Tuning a nanobody against a streptococcal YukD-like protein

The target was a ubiquitin-binding YukD-like protein from Streptococcus, possibly a single domain of it. Its modelled binding site spanned strands, helices and nearby loops, with a mix of charged, polar and hydrophobic side chains.

Target sequence: MAFENIDITIEYQNKQIDLRISRGLTLIRLEELLKELNILEQLGLNEDSDKKWELHLKNKNITVNRFEMLVNFPLGNGDILEIETYDI

Starting nanobody (VHH) sequence: EVQLVESGGGVVQPGRSLRLSCAASGFTFSKYTMHWVRQAPGKGLEWIGNIALESIEFYNPSLKSLVTISRDDSTNTLYLQMNSLRAEDTAIYYCAKESIPNSVVLGTSGLDYWGKGTLVTVSS

Co-folded model of the target and the binder:
Amino acid sequence: MAFENIDITIEYQNKQIDLRISRGLTLIRLEELLKELNILEQLGLNEDSDKKWELHLKNKNITVNRFEMLVNFPLGNGDILEIETYDI
Amino acid sequence: EVQLVESGGGVVQPGRSLRLSCAASGFTFSKYTMHWVRQAPGKGLEWIGNIALESIEFYNPSLKSLVTISRDDSTNTLYLQMNSLRAEDTAIYYCAKESIPNSVVLGTSGLDYWGKGTLVTVSS
Repeated sequence: MAFENIDITIEYQNKQIDLRISRGLTLIRLEELLKELNILEQLGLNEDSDKKWELHLKNKNITVNRFEMLVNFPLGNGDILEIETYDI
Repeated sequence: EVQLVESGGGVVQPGRSLRLSCAASGFTFSKYTMHWVRQAPGKGLEWIGNIALESIEFYNPSLKSLVTISRDDSTNTLYLQMNSLRAEDTAIYYCAKESIPNSVVLGTSGLDYWGKGTLVTVSS
């Protein structure tokens, strides 16, 4: 099944990265890829073992299933996924 | 031996579109993030963007509305689609390979192999 691409922005604090991704990715898989590709350090996120982080849809108060594909989200071109960090 | 060969450059009129290709050989193409970089006459290098694992694309914010990067892992080919070309888009366009597999650099650092470039001239 071919999935459309979507243009989004990943934001952490005052830094942004613009990317285009397949709507066939899950939110969890996108998080794994950002970590695997070593992108987080370039956004200024220190990946110490005592911090966790997740992607959250900015400016939309919507609960999403992180294990479903992005095609099932109310996510549009130009939307921002914000990195939020949590201790422990 | 790693080789990257760009093609598709030439003279185009403003407002037109152009698609550049980069033929890759000598490495496992699908495991590496591939980049497009350009250099206008008398200017420094300007990173355009890249395409990584599972075709995730990263872009220079100032250029993202003008370009689309794609790849075909079955033919080891990288593409750059440029739309609504302007005179300031006149440049030599390079494809480049990241030095480390399964990694992404945002910018021109860490690119170990570069093509010789293809010239695009946007002129009326």

Residues are numbered sequentially along each chain, without an antibody numbering scheme. Each variant was made from, and compared with, the best design so far, called the reference. All structures and binding effects here were computed, and confirming them would take experiments.

1. N102I, in the binder's CDR3 loop, was predicted to reduce affinity. It replaced a polar amide with a branched hydrocarbon. Neither this variant nor the starting design could be placed reliably on the target, so no contacts explained the result. The starting design remained the reference.

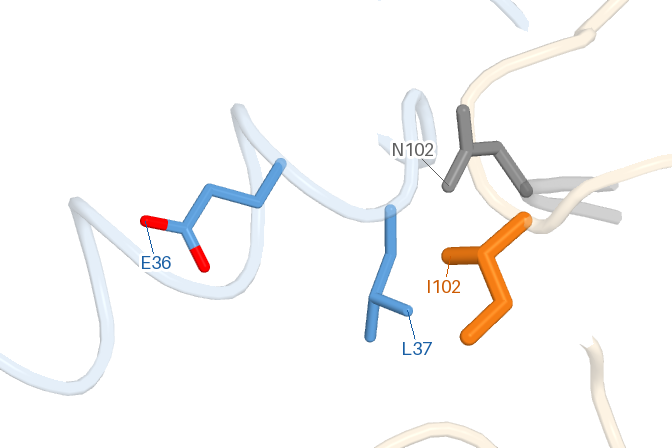
N102I near target E36 and L37, with the old binder overlaid on the new pose, the old side chain gray, the new one orange and target residues blue. Dashes in these pictures mark polar contacts in a single prediction; the text counts only contacts that most of the models share.

2. S103M, also in CDR3, left expected affinity about the same. Methionine offered more reach and nonpolar surface than serine, but the binder's placement was uncertain with either residue. The mutation was not kept.

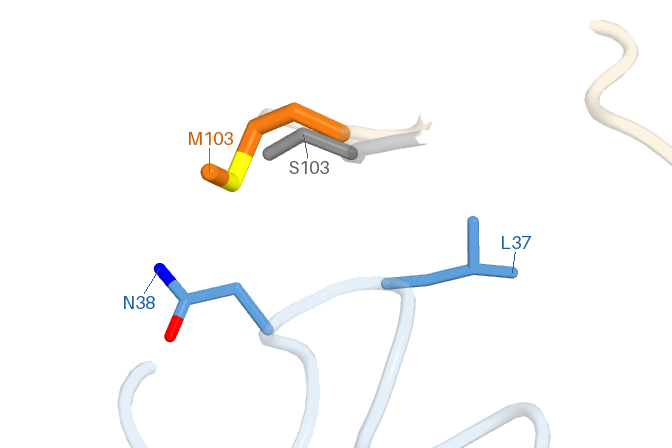
S103M beside target L37 and N38.

3. E57M, in CDR2, was predicted to stabilize the complex. The binder now took up a defined position, with M57 hydrogen-bonded to target R20, backbone to backbone, and resting against that residue. Arginine has a hydrocarbon stem beneath its charged tip, which may have suited a flexible, nonpolar neighbour. This variant became the reference.

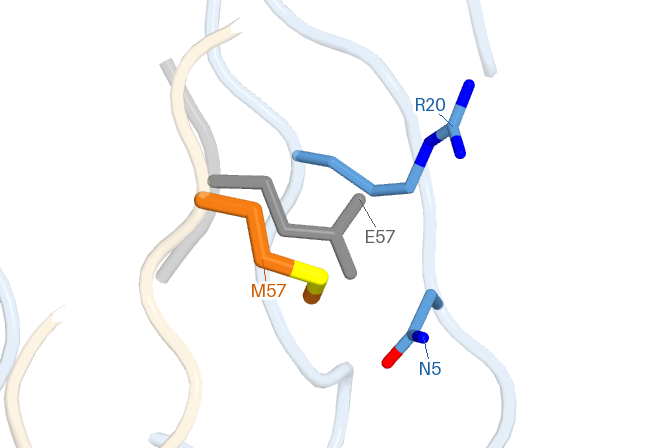
E57M with target N5 and R20.

4. S103M, now alongside M57, was expected to enhance affinity. Where serine had only grazed target L37, methionine lay against target N38, and binder V104 gained a backbone hydrogen bond to N38. In exchange, binder K64 lost its salt bridge to target D18, and binder L106 lost its packing with target I39 and Q42. The contrast with variant 2 suggested that M103 helped only once the binder had a settled position. It joined M57 in the reference.

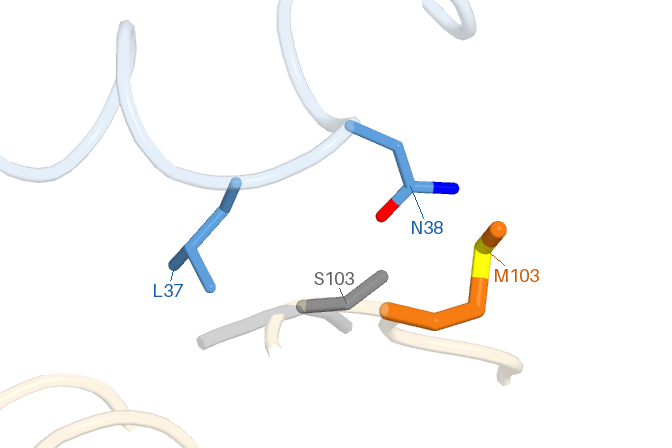
S103M next to target L37 and N38.

5. Together, L53N, M57E, I100G and M103G were predicted to be severely damaging. In the reference, binder L53 had covered target L33, E36 and L37, M57 had met target R20 and I21, and M103 had met target N38, while I100 had no lasting contact. The variant had no dependable placement. Removing so much nonpolar surface and loosening CDR3 with glycines were plausible causes, though no mutation could be singled out.

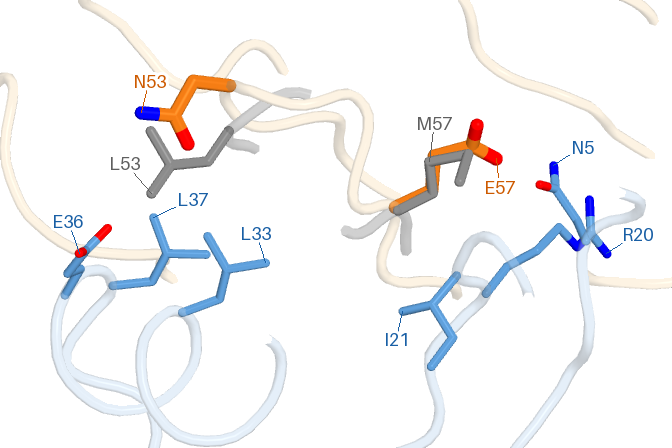
M57E and L53N, with target residues including R20, I21, L33 and L37.

6. The combination of S55E, M57E, M103S and G107S was expected to reduce affinity sharply. E57 kept the backbone bond and packing with target R20 and even added a salt bridge to it, while binder K64 regained its bridge to target D18. However, S103 gave up the packing on target N38, E55 only brushed R20, and position 107 still had no lasting contact. Charges pay a price for leaving water, which may be why the new bridges did not compensate. The reference stood.

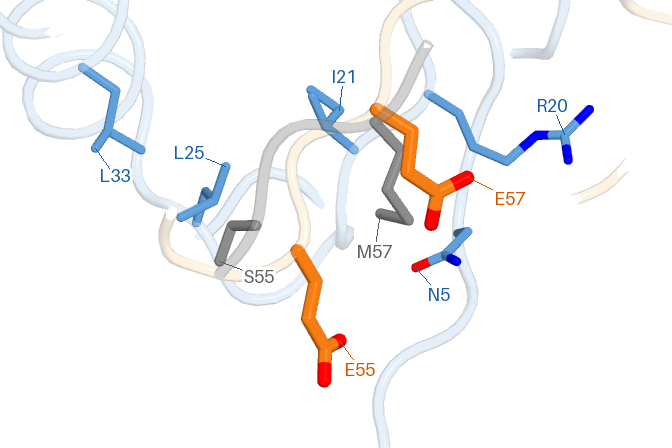
M57E and S55E near target R20, I21, L25 and L33.

7. A52V, L53S, M57Q and L106F were predicted to destabilize the complex greatly. V52 still touched target L37, Q57 retained the backbone bond to target R20, and F106 reached beyond target I17 to I39 and Q42. Yet S53 lost leucine's contacts with target L33, E36 and L37, and binder I56 also left L33. Uncovering that largely hydrophobic helical patch probably contributed, and the set was dropped.

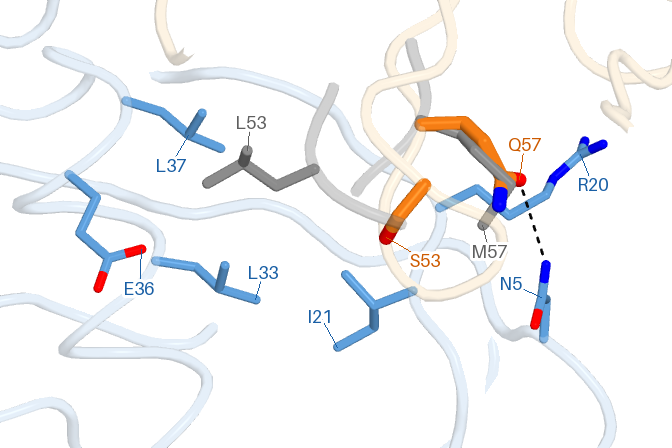
M57Q and L53S among target R20, I21, L33, E36 and L37.

8. With S55W, I56N, M57F and M103L, predicted affinity fell steeply. The binder could no longer be positioned with confidence. I56 had nestled among target L19, L33 and L37, poor surroundings for a polar amide, and the large rings on either side of it may have crowded CDR2. These effects could not be separated from each other or from M103L, and none was retained.

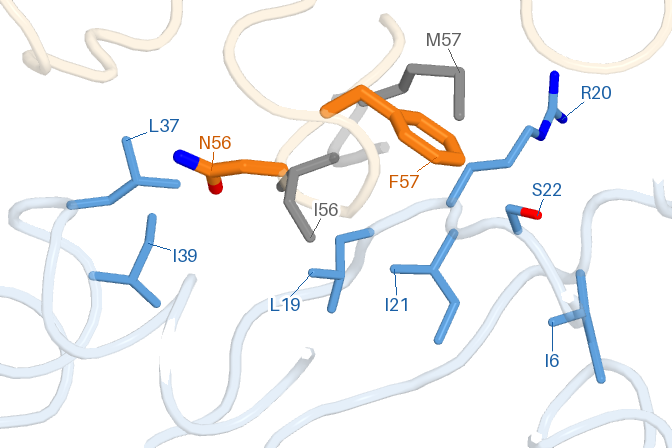
I56N and M57F, with the variant overlaid on the earlier design's pose, near target L19, R20, I21 and L37.

9. I56F alone was predicted to be highly damaging. Isoleucine's fit against target L19, L33 and L37 gave way to an uncertain binding position. Since phenylalanine is also hydrophobic, size or shape was the likely problem: its rigid ring may not have fitted the space. The reference kept I56.

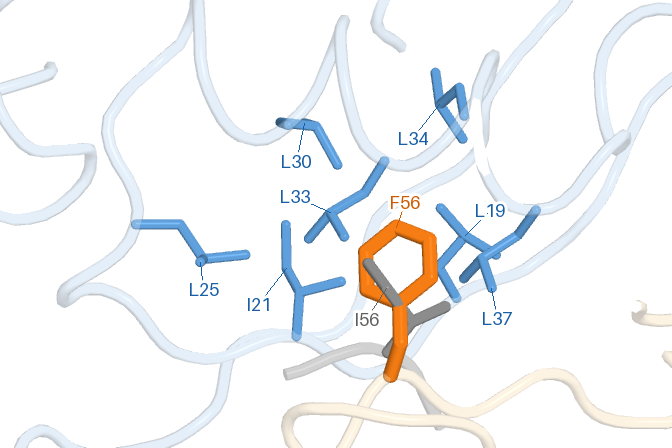
I56F amid target L19, I21, L25, L30, L33, L34 and L37.

10. A variant carrying L53N, M57Q, I100G and M103S was expected to reduce affinity. N53 merely skimmed target L33, Q57 kept its backbone bond to target R20 but lost its packing, and S103 made only glancing contact with target L37 and N38. New hydrogen bonds, from binder S55 to target S22 and binder Y59 to R20, apparently did not offset the lost packing. The setback was milder than in variant 5, which differed at positions 57 and 103, but the reference was unchanged.

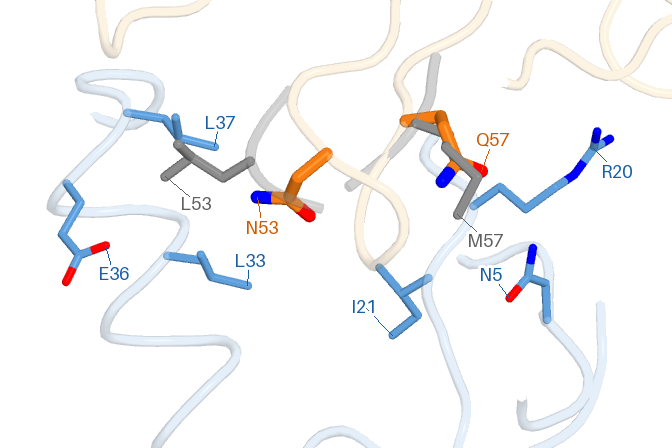
M57Q and L53N with target R20, I21, L33, E36 and L37.

11. L106I, in CDR3, was predicted to be tolerated, with no clear gain or loss. Leucine had leaned on target I17, whereas isoleucine made no persistent target contact. That interaction therefore seemed to contribute little. L106 stayed.

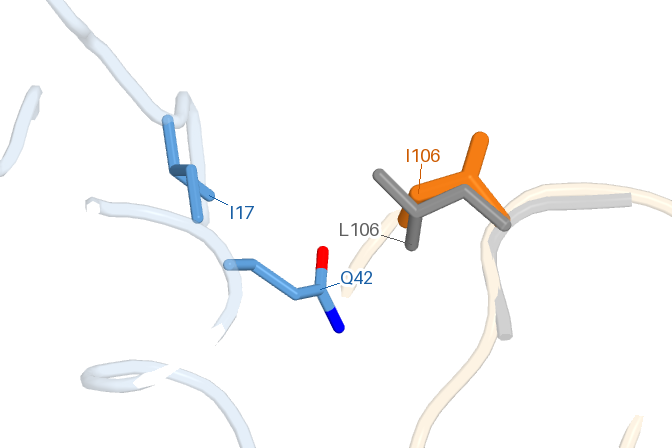
L106I near target I17 and Q42.

12. M57F was predicted to destabilize the complex strongly. Phenylalanine preserved the backbone bond and packing with target R20 but lost contact with target I21, while binder Y59 gained packing with target L19. These modest shifts did not explain so large a drop, although methionine's flexible chain may have fitted where a flat ring could not. M57 was retained.

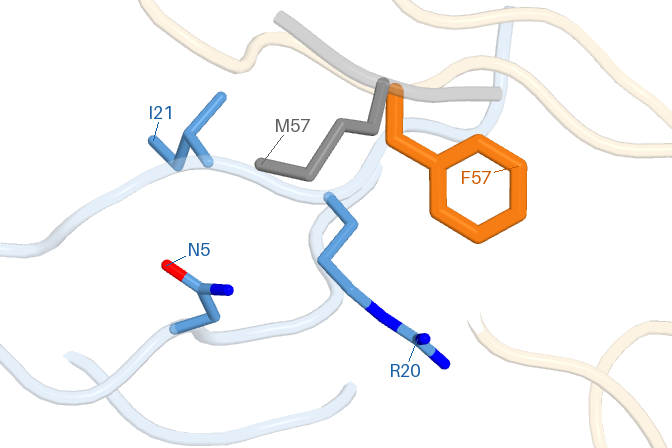
M57F beside target N5, R20 and I21.

13. For V104S, in CDR3, expected affinity was essentially unchanged. Valine had packed against target L37 and I39, with backbone hydrogen bonds to target N38 and Q42. Serine lost the I39 and N38 contacts but kept the others and added a backbone-to-backbone bond with L37, which may have compensated. Contacts also shifted around binder I56, Y59 and K64. The reference kept valine.

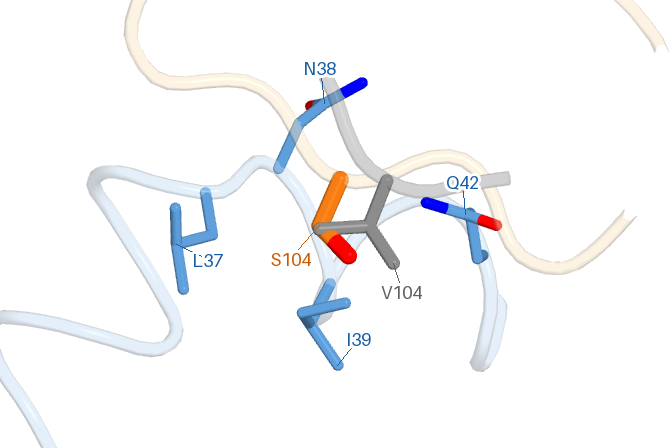
V104S with target L37, N38, I39 and Q42.

14. Together, L53I, I56V, Y59F and N102I were predicted to be highly advantageous. I53 held on to target L33 and L37 but left target E36, where I102 now packed in place of asparagine's faint touch. V56 kept L37 and traded target L19 and L33 for I21, and F59 lay against target R20 as tyrosine had. Binder K64 regained its salt bridge to target D18, and binder V104 exchanged its bond to target N38 for a backbone-to-backbone bond with L37. A better overall hydrophobic fit seemed likely, but no single mutation could be credited, and N102I alone had been unfavorable in the starting design. All four entered the reference.

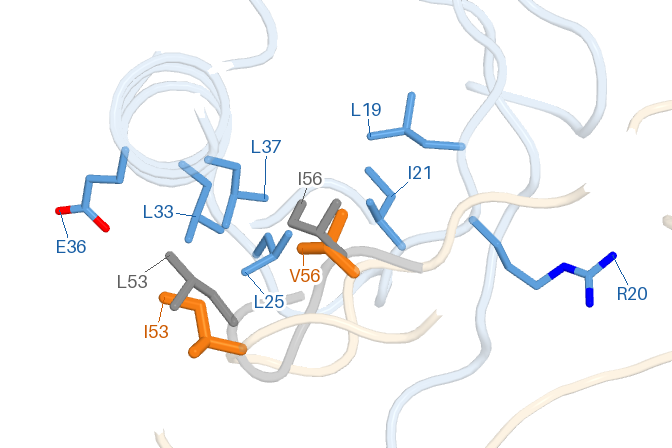
I56V and L53I among target L19, I21, L33, E36 and L37.

15. V104A was expected to reduce affinity severely. Valine had contacted target L37 and I39 and made backbone hydrogen bonds with L37 and Q42; with alanine, no reliable arrangement emerged. Lost bulk was an incomplete explanation, because serine had been tolerated in variant 13. Serine's hydroxyl may have offered something alanine lacked, or the newer reference may have depended more on valine. V104 stayed.

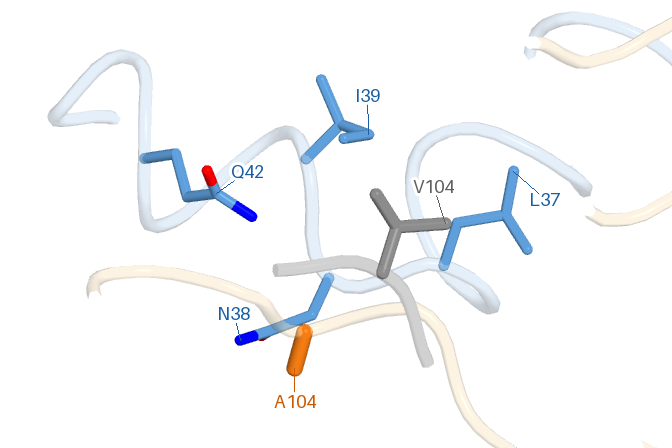
V104A, with the variant overlaid on the earlier design's pose, beside target L37, N38, I39 and Q42.

16. The set A52P, V56I, P101E and I102N was predicted to destabilize the complex greatly. P52 still met target L37, I56 lay against target L19 and I21, and position 101 remained without a lasting contact. Along the target helix, however, N102 gave up packing on E36, binder I53 left L37, and binder E54 lost both L33 and its salt bridge to R29. This retreat seemed to outweigh new contacts from binder S55 to target S22 and L25, and from binder F59 to target D7. The set was discarded.

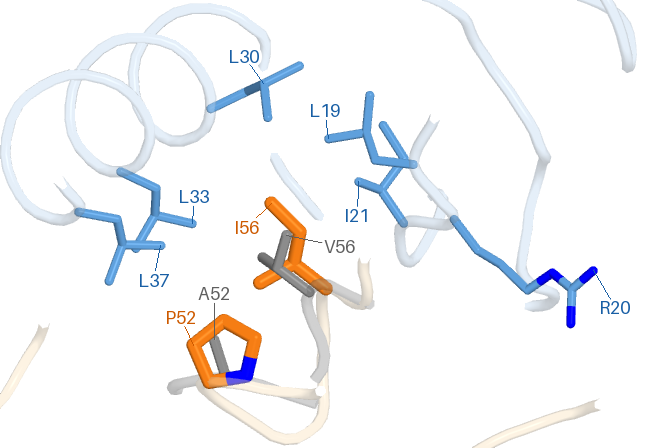
V56I and A52P near target L19, I21, L33 and L37.

17. A52Y, S55L, F59Y and V105T were predicted to be very damaging. The variant's position on the target became uncertain. Small A52 had sat directly against target L37, so a tyrosine there may have lacked room. The other mutations could also have mattered: F59 had rested on target R20, while S55 and V105 had lightly touched target R20 and Q42, respectively. The reference was retained.

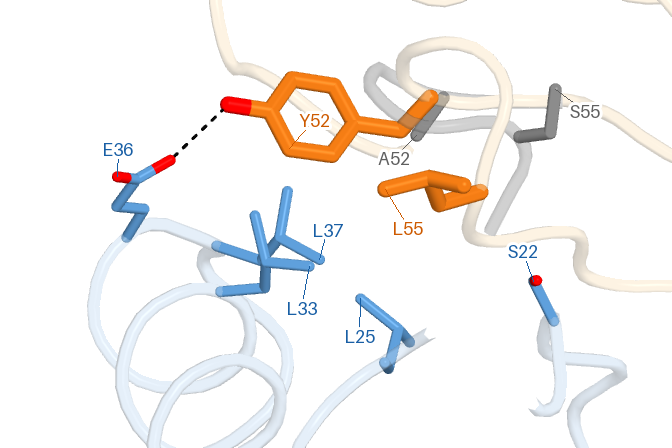
A52Y and S55L with target S22, L25, L33, E36 and L37.

The best design overall was variant 14, which carried L53I, I56V, E57M, Y59F, N102I and S103M and was predicted to bind far better than the starting nanobody.

Final sequence: EVQLVESGGGVVQPGRSLRLSCAASGFTFSKYTMHWVRQAPGKGLEWIGNIAIESVMFFNPSLKSLVTISRDDSTNTLYLQMNSLRAEDTAIYYCAKESIPIMVVLGTSGLDYWGKGTLVTVSS

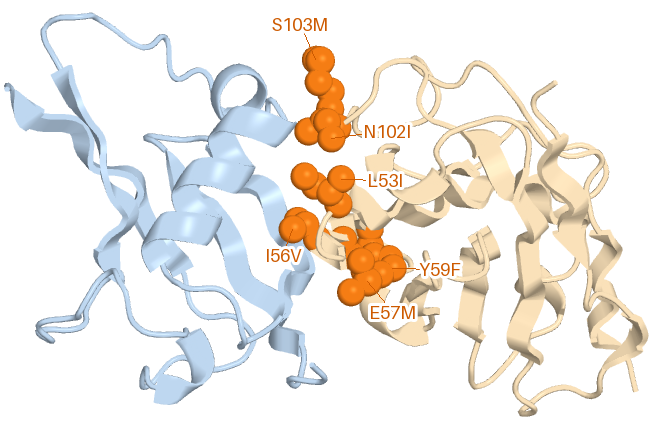
The whole final complex, with the target pale blue, the binder pale orange and side chains that differ from the start as orange spheres.

The predictions favored a binder whose CDR2 covered target I21, L33 and L37 with compact hydrophobic side chains, here A52, I53 and V56, while F58 covered target I17, L19 and I39. Beside target R20, they favored flexible, nonpolar M57 with its backbone hydrogen bond, accompanied by aromatic F59. Polar contacts completed this surface: binder E54 and K64 formed salt bridges with target R29 and D18, respectively, and framework residues K64, V67 and T68 hydrogen-bonded to R20. In CDR3, the favored arrangement set nonpolar I102, M103 and V104 along target E36 to I39, with backbone hydrogen bonds from V104 to L37 and Q42.

The predictions argued most directly against phenylalanine at binder position 56 or 57 and alanine at 104. Less certainly, since those mutations came in groups, they disfavored bulk at 52, polar residues at 53, 56 or 57, and trading close packing for extra salt bridges or hydrogen bonds.